# Nanobody substitutions against an ABM domain-containing protein

The nanobody covered a surface of its target, an ABM domain-containing protein, made up of a helical stretch, an acidic loop and the strand that follows. All structures and outcomes here were predicted by computation, not measured by experiment.

Target sequence: MIYEIALLPIHPTHVDTFTHAFAEVAPLLSRAKGHVSHVLAQGIESPHQFNLIVQWQTLEDHAPGFEASEDHQVFMAHLTPYFSEEPTVYHVQGGAFETHAPTSPGGARLDDNRPTP

Starting nanobody: QVQLVESGGGSVQAGGSLRLSCAASGYTNVLFAMGWFRQAPGKEREGVAALSRMSGRTYYADSVKGRFTVSLDNAKNTVYLQMNSLKPEDTALYYCAARPSFYLDPLDPRLYTYWGQGTQVTVSA

The predicted pose of the binder on its target:
């Protein structure tokens, strides 16, 4: 399994709106061939620094697969106005995250205390 | 829908200079890195020089540092490679390439999406 790690520096004036901007184009990422899952996480030590972590089935599904697509062009065109400087992107290989619920099963949506929408 | 067209290759004596050009056309707004790669007969393609369009940062292989300069004309969507103090070992097919993202190694050819056809550079002793 491949993890894409994208370090996204965001303009301080856009930090409060970046998560919404990402949500508008996240379906383009989610429907990409070989996409498994992703998370957009905001930095705690550096709140202008966001991390986009994407699980891909293969490296080729991300680069060149998704990156050569029209969906990627729309995705990046929507997000690049938010970047304060160039992102840093790299890939790592690893297994899935471990979960610790074998004796305390999670709720219907993987968390037993999670509020319903 | 993205095309890259190289020009400016040719033959030159050692110590001479050439300037390569690469014109980008099509949907170029998302091409965040552009660069030059080369392949000599019987060798693997290697990174020569690259440029970030957002920061203007430039990157060079150790073998060309100080001799080659990469630059960009944003108005023409054209990247250049000025090659000075040319050596016979610089003889290769030179490719322009572009990428819609940035990676830790801007000279890794495996991470470039769009490629030109190549232009031959020959440096005679």
């Amino acid at each position: 399994m491949i993890y894409e790690i994208a370090l996204l520096p965001i303009h301080p004036t856009h930090v409060d709106t970046f998560t919404h901007a990402f949500a508008e184009v996240a379906p383009l990422l989610s429907r990409a061939k070989g996409h498994v899952s992703h998370v957009l996480a905001q930095g705690i030590e550096s709140p202008h620094q966001f991390n986009l972590i994407v699980q891909w089935q293969t490296l080729e599904d991300h680069a060149p697969g998704f990156e050569a697509s029209e969906d990627h062009q729309v995705f990046m065109a929507h997000l690049t106005p938010y970047f304060s400087e160039e992102p840093t992107v790299y890939h790592v290989q690893g297994g899935a995250f471990e979960t610790h619920a074998p004796t305390s099963p999670g709720g219907a949506r993987l968390d037993d205390n999670r509020p319903t929408p | 829908q993205v095309q890259l067209v190289e020009s400016g290759g040719g033959s030159v004596q050692a110590g001479g200079s050439l300037r390569l050009s690469c014109a980008a056309s099509g949907y170029t707004n998302v091409l965040f890195a552009m660069g030059w790669f080369r392949q000599a007969p019987g060798k693997e393609r290697e990174g020569v020089a690259a440029l970030s369009r957002m920061s203007g940062r430039t990157y060079y292989a150790d073998s060309v540092k100080g001799r080659f300069t990469v630059s960009l004309d944003n108005a023409k969507n054209t990247v250049y490679l000025q090659m000075n103090s040319l050596k016979p070992e610089d003889t290769a097919l030179y490719y322009c390439a572009a990428r819609p993202s940035f990676y830790l190694d801007p000279l890794d050819p495996r991470l470039y999406t769009y490629w030109g056809q190549g232009t031959q550079v020959t440096v005679s002793a």

Residues were numbered sequentially along each chain, not by an antibody scheme. At the start, the binder's CDR1 lay against the helical stretch and CDR2 met the acidic loop. CDR3 spanned helix and strand, forming backbone hydrogen bonds with target Val89. All substitutions were made in the binder, each on the best design so far, called the working design.

Design 1. In the modelled complex, changing leucine 104 to arginine gave more favorable binding than the starting design. Both residues rested against target Thr88 and Tyr90 and made a backbone hydrogen bond with Val89, so the contacts did not explain the gain. A positive charge may have suited the acidic surface nearby. Arg104 was carried forward.

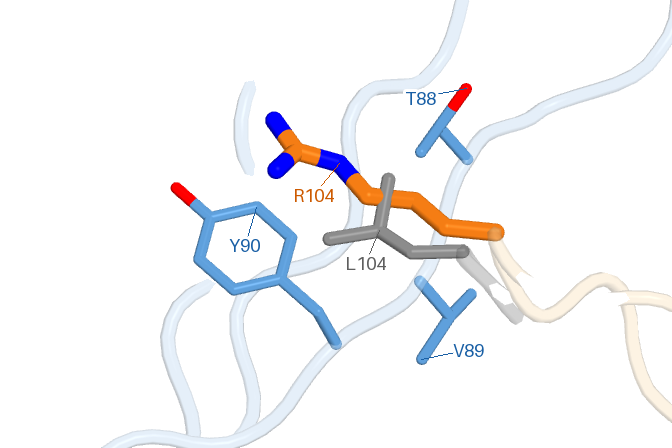
Leucine 104 (gray) to arginine (orange), with target Thr88, Val89 and Tyr90 (blue). Each close-up shows one of several predicted models, with close polar atoms joined by dashes; the text goes by what most predictions agree on, which may be fewer bonds.

Design 2. The computed verdict on arginine 99 to glutamine was detrimental. Neither residue touched the target consistently, but binder Phe102 lost contact with target Met76 and Pro87, and binder Arg104 with Thr88, while CDR1 gained contacts. Arg99 may therefore have helped to shape CDR3, and it was retained.

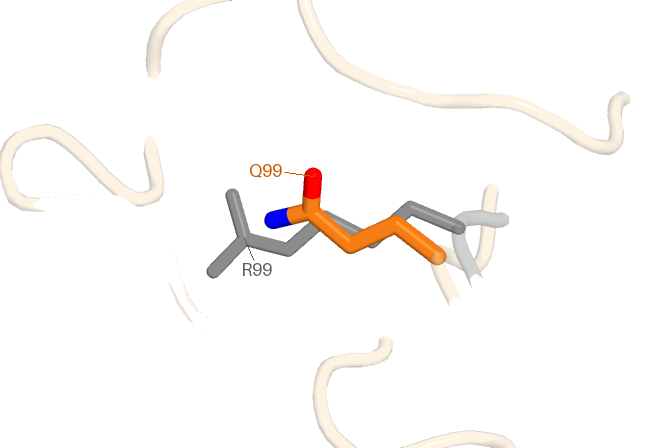
Arginine 99 to glutamine, with no target residue close enough to show.

Design 3. With proline 100 to alanine and tyrosine 103 to serine, the binder was predicted to fall far short of the working design. The proline had rested on target Glu67 and His72, while the tyrosine touched His62, Val89 and His91 and hydrogen-bonded to Glu67. The variant could not be placed reliably, perhaps because it had lost both loop rigidity and a broad aromatic surface.

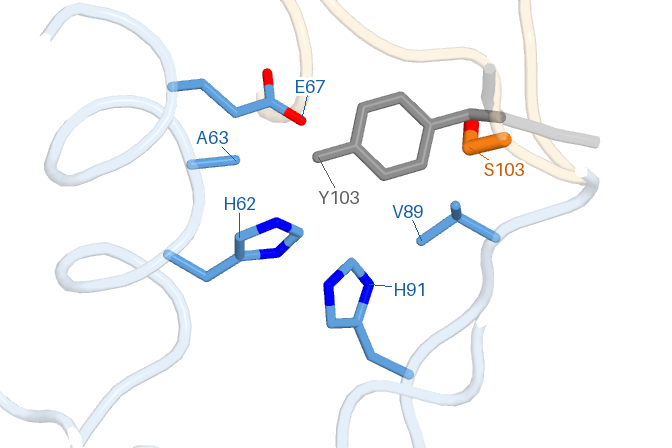
Tyrosine 103 to serine, with target His62, Glu67, Val89 and His91.

Design 4. In simulations, changing serine 101 to valine made binding less favorable than in the working design. A hydrogen bond to target Glu67 gave way to packing against Val89, and binder Phe102 lost contact with target Met76 and Pro87. The new nonpolar contact apparently did not compensate, and the serine stayed.

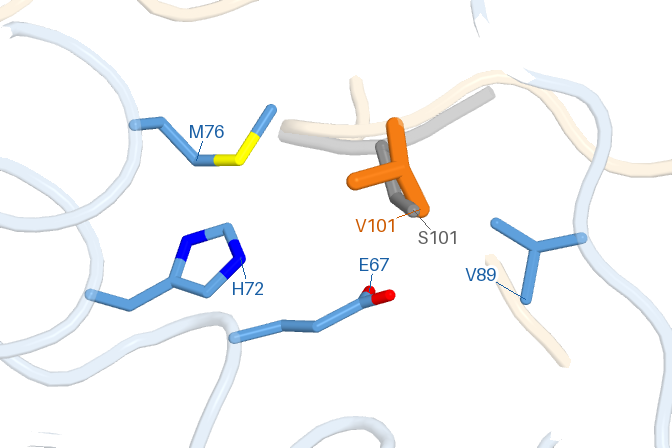
Serine 101 to valine, with target Glu67, His72, Met76 and Val89.

Design 5. Asparagine 29 to aspartate with aspartate 108 to asparagine was judged beneficial in the predictions. Neither position had a lasting target contact before or after. The pair moved a negative charge from CDR1's neighbor CDR3 into CDR1, but the contacts offered no explanation, and neither substitution could be credited alone. Both joined the working design.

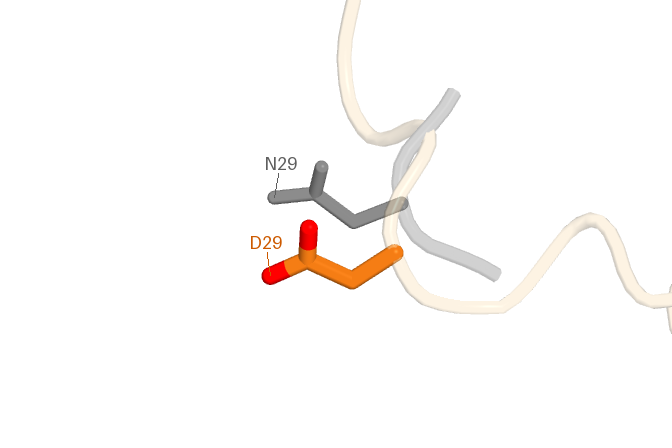
Asparagine 29 to aspartate, with no target residue near enough to draw.

Design 6. A binder carrying valine 30 to asparagine and threonine 113 to glycine was predicted to underperform the working design by a wide margin. The valine had packed against target Gln73 and the threonine against Ala68. Asparagine only grazed target His72, Gln73 and Met76, and glycine only brushed Pro64. Looser packing at either site, or the flexibility of glycine, could have been responsible.

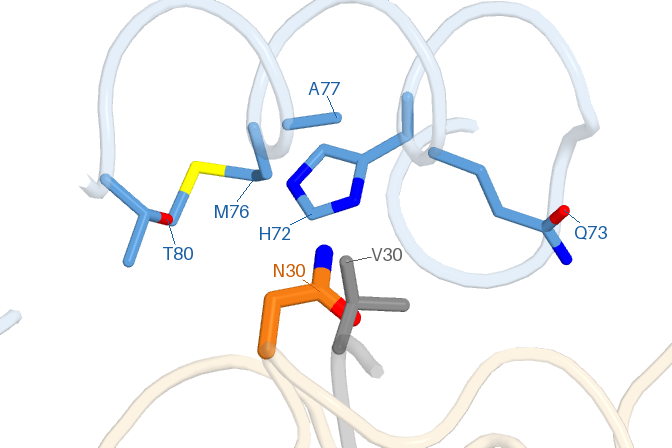
Valine 30 to asparagine, with target His72, Gln73 and Met76.

Design 7. Modelled with the target, the variant combining valine 30 to threonine and tyrosine 114 to serine bound far less favorably than the working design. The valine had leaned on target Gln73, whereas the tyrosine had only skimmed Glu67, Ala68 and Gln73. No dependable complex emerged. The tyrosine ring may have supported CDR3 itself, but the two effects could not be separated.

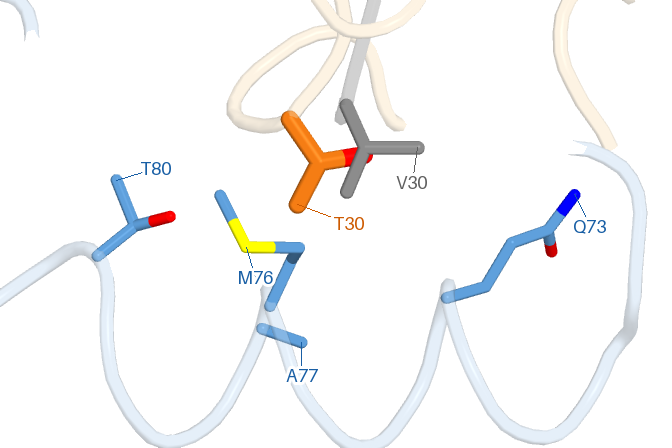
Valine 30 to threonine, with target Gln73, Met76, Ala77 and Thr80.

Design 8. For valine 30 to serine with proline 106 to leucine, the predicted effect was beneficial. Packing against target Gln73 dwindled to glancing contact with Gln73 and Met76, position 106 made no persistent contact either way, and binder Met54 lost touch with target Glu85. These contacts did not account for the gain, though replacing proline may have let CDR3 relax. Both substitutions were kept.

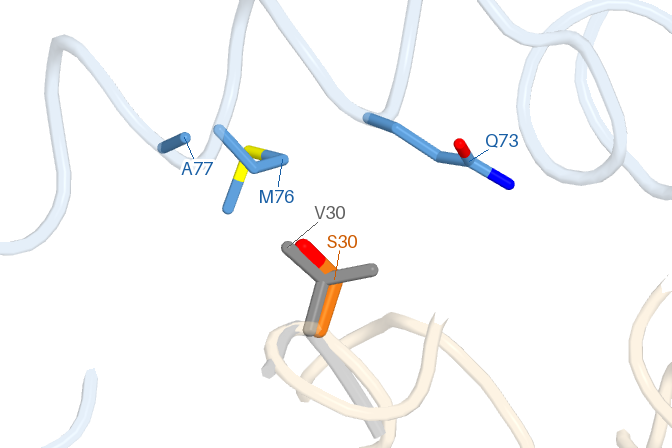
Valine 30 to serine, with target Gln73, Met76 and Ala77.

Design 9. With serine 101 to asparagine and tyrosine 103 to arginine, the binder's computed performance was far below that of the working design. Asparagine preserved a hydrogen bond to target Glu67. Arginine still reached target Val89 and His91 but lacked the tyrosine's bond and packing with Glu67. Binder Phe102 also lost its backbone bond to target Val89, suggesting a disturbed pairing with the strand.

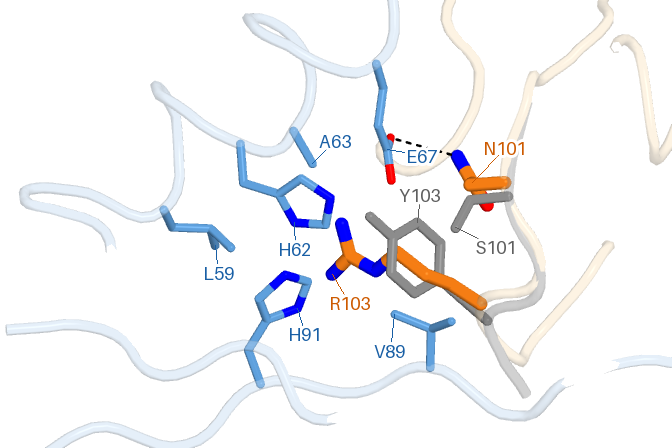
Serine 101 to asparagine and tyrosine 103 to arginine, with target Glu67, Val89 and His91.

Design 10. Simulated binding was far less favorable than the working design's after changing phenylalanine 102 to lysine and tyrosine 103 to lysine. The phenylalanine had nestled among target Met76, Glu86, Pro87 and Val89, and the tyrosine against Glu67, Val89 and His91. The variant's placement was uncertain. Flexible, charged chains were probably poor replacements for these rings, even near glutamates.

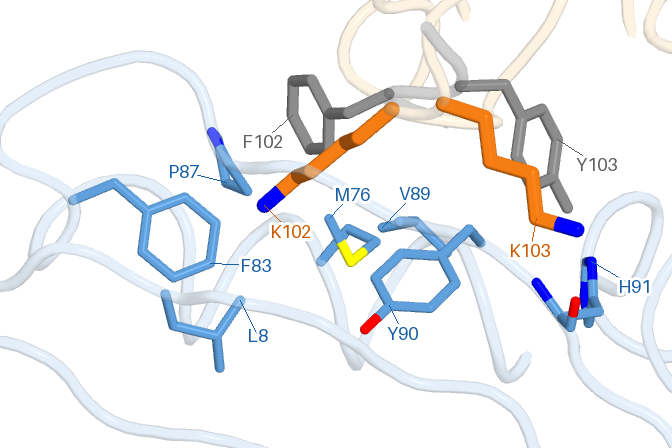
Phenylalanine 102 and tyrosine 103 to lysines, overlaid on the earlier design's pose, with target Met76, Pro87, Val89 and His91.

Design 11. Returning arginine 104 to leucine was predicted to be detrimental. By this stage the arginine only brushed target Val89, whereas leucine packed against Thr88 and Tyr90. More packing thus did not make a better design. As in design 1, a longer-range charge effect was plausible, and arginine stayed.

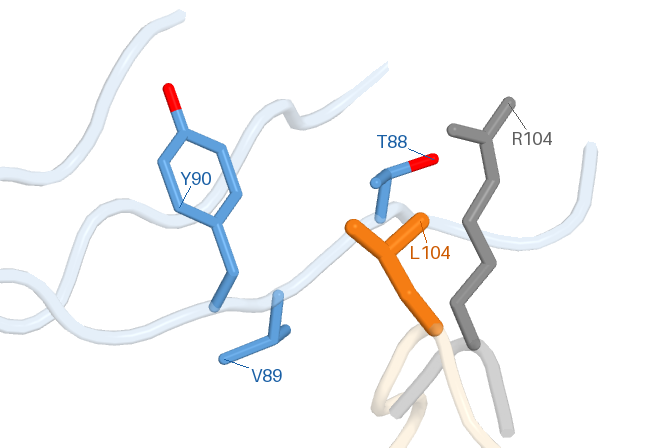
Arginine 104 to leucine, with target Thr88, Val89 and Tyr90.

Design 12. Changing phenylalanine 102 to methionine gave a binder expected to perform far worse than the working design. The ring had contacted target Met76, Glu86, Pro87 and Val89, and without it no convincing bound arrangement was found. Since methionine is also nonpolar, this single substitution suggested that the ring's shape and rigidity mattered.

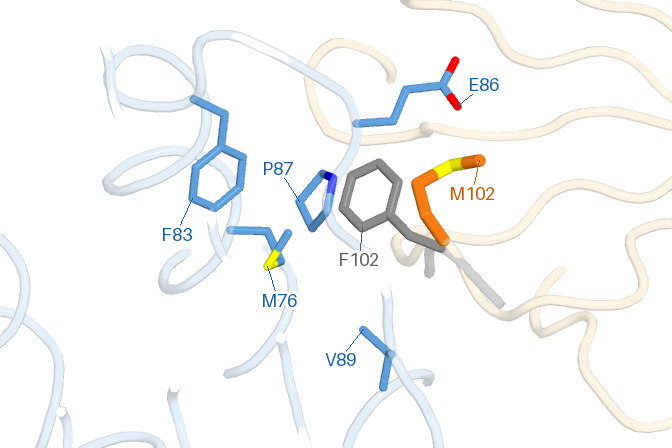
Phenylalanine 102 to methionine, with target Met76, Phe83, Glu86, Pro87 and Val89.

Design 13. In the simulated complex, proline 100 to asparagine with serine 101 to histidine gave far less favorable binding than the working design. The proline had sat against target Glu67 and His72, and the serine had hydrogen-bonded to Glu67. The variant had no well-defined position on the target, possibly because the loop had become both looser and bulkier.

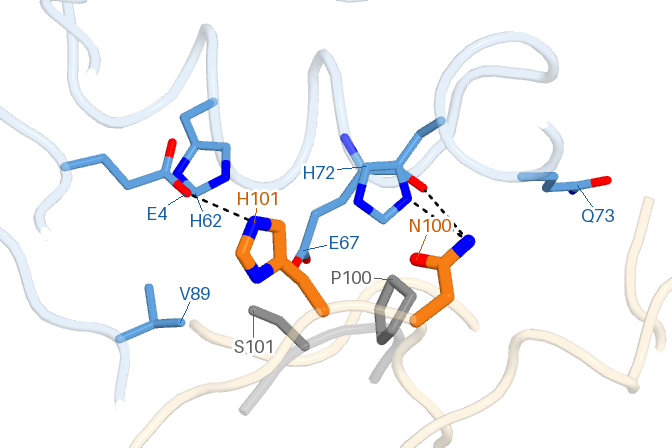
Proline 100 to asparagine and serine 101 to histidine, with target Glu67, His72 and Val89.

Design 14. The computed verdict on tyrosine 27 to leucine with phenylalanine 32 to tryptophan was strongly detrimental. Leucine maintained the contact with target Gln73, while tryptophan kept Thr80 but lost Met76. The larger ring may have fitted the helical surface poorly, although removing the tyrosine could also have contributed.

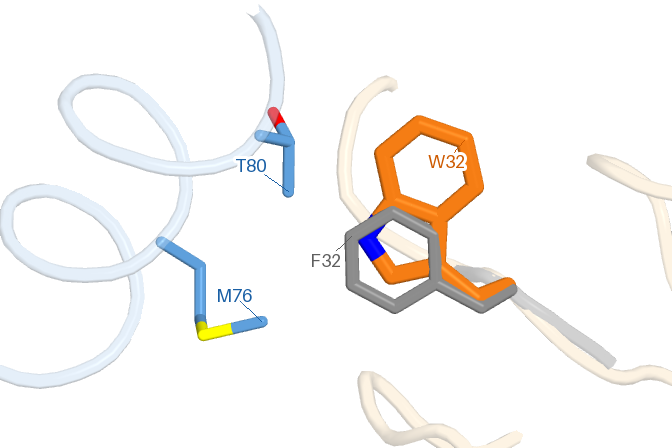
Phenylalanine 32 to tryptophan, with target Met76 and Thr80.

Design 15. With serine 55 to alanine and phenylalanine 102 to tyrosine, the binder was predicted to lag far behind the working design. Alanine still touched target Glu86 but lost the serine's hydrogen bond. Tyrosine kept the backbone bond to target Val89 while trading packing there for Phe83, and binder Met54 gained contact with target Phe83 and Glu85. Either the missing bond or a new hydroxyl in largely nonpolar surroundings could have caused the loss.

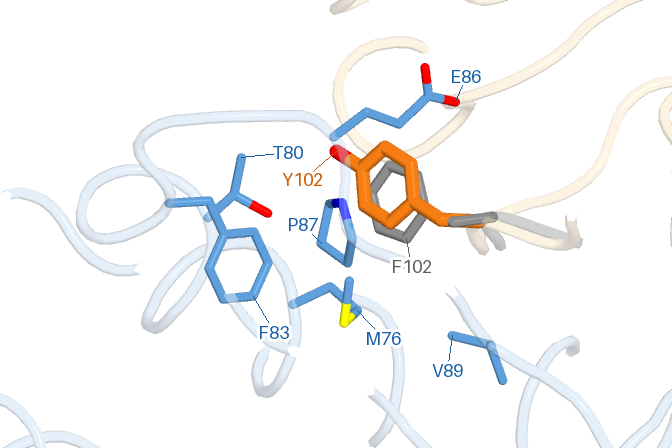
Phenylalanine 102 to tyrosine, with target Met76, Phe83, Glu86, Pro87 and Val89.

The best overall was design 8, which carried Asp29, Ser30, Arg104, Leu106 and Asn108. It was predicted to be far better than the start, with moderate confidence in its modelled interface.

Final nanobody: QVQLVESGGGSVQAGGSLRLSCAASGYTDSLFAMGWFRQAPGKEREGVAALSRMSGRTYYADSVKGRFTVSLDNAKNTVYLQMNSLKPEDTALYYCAARPSFYRDLLNPRLYTYWGQGTQVTVSA

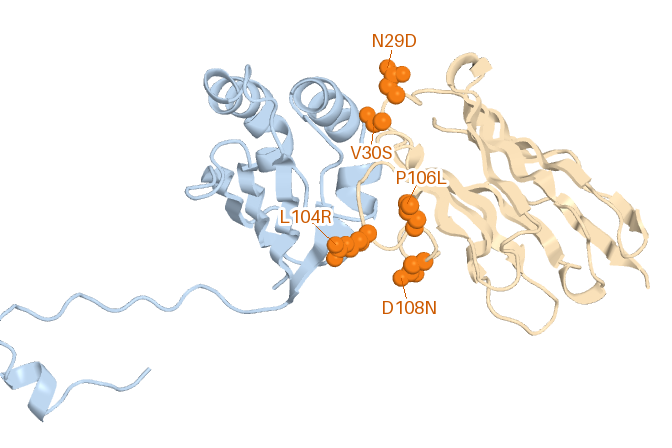
The final complex, with the target pale blue, the binder pale orange and side chains that differ from the start as orange spheres.

The predictions favored an interface centered on the binder's CDR3: rigid Pro100 against target Glu67 and His72, small polar Ser101 bonding to Glu67, and aromatic Tyr103 bridging Glu67 and the strand. Binder Phe102 supplied a nonpolar ring beside target Met76 and Pro87 and a backbone bond to Val89. Around this core, binder Ser52 and Ser55 offered hydroxyls to target Glu86, while binder Tyr27 and Phe32 laid rings on the helical stretch. Support for several of these roles came only from contacts or paired substitutions.

Arginine was preferred at binder positions 99 and 104 despite little direct contact in the final design, and serine was acceptable at 30 alongside Leu106. The predictions argued against replacing the rings at 102 and 103 or giving up hydrogen bonds to target Glu67 and Glu86, and every favored design left binder residues 100 to 103 intact.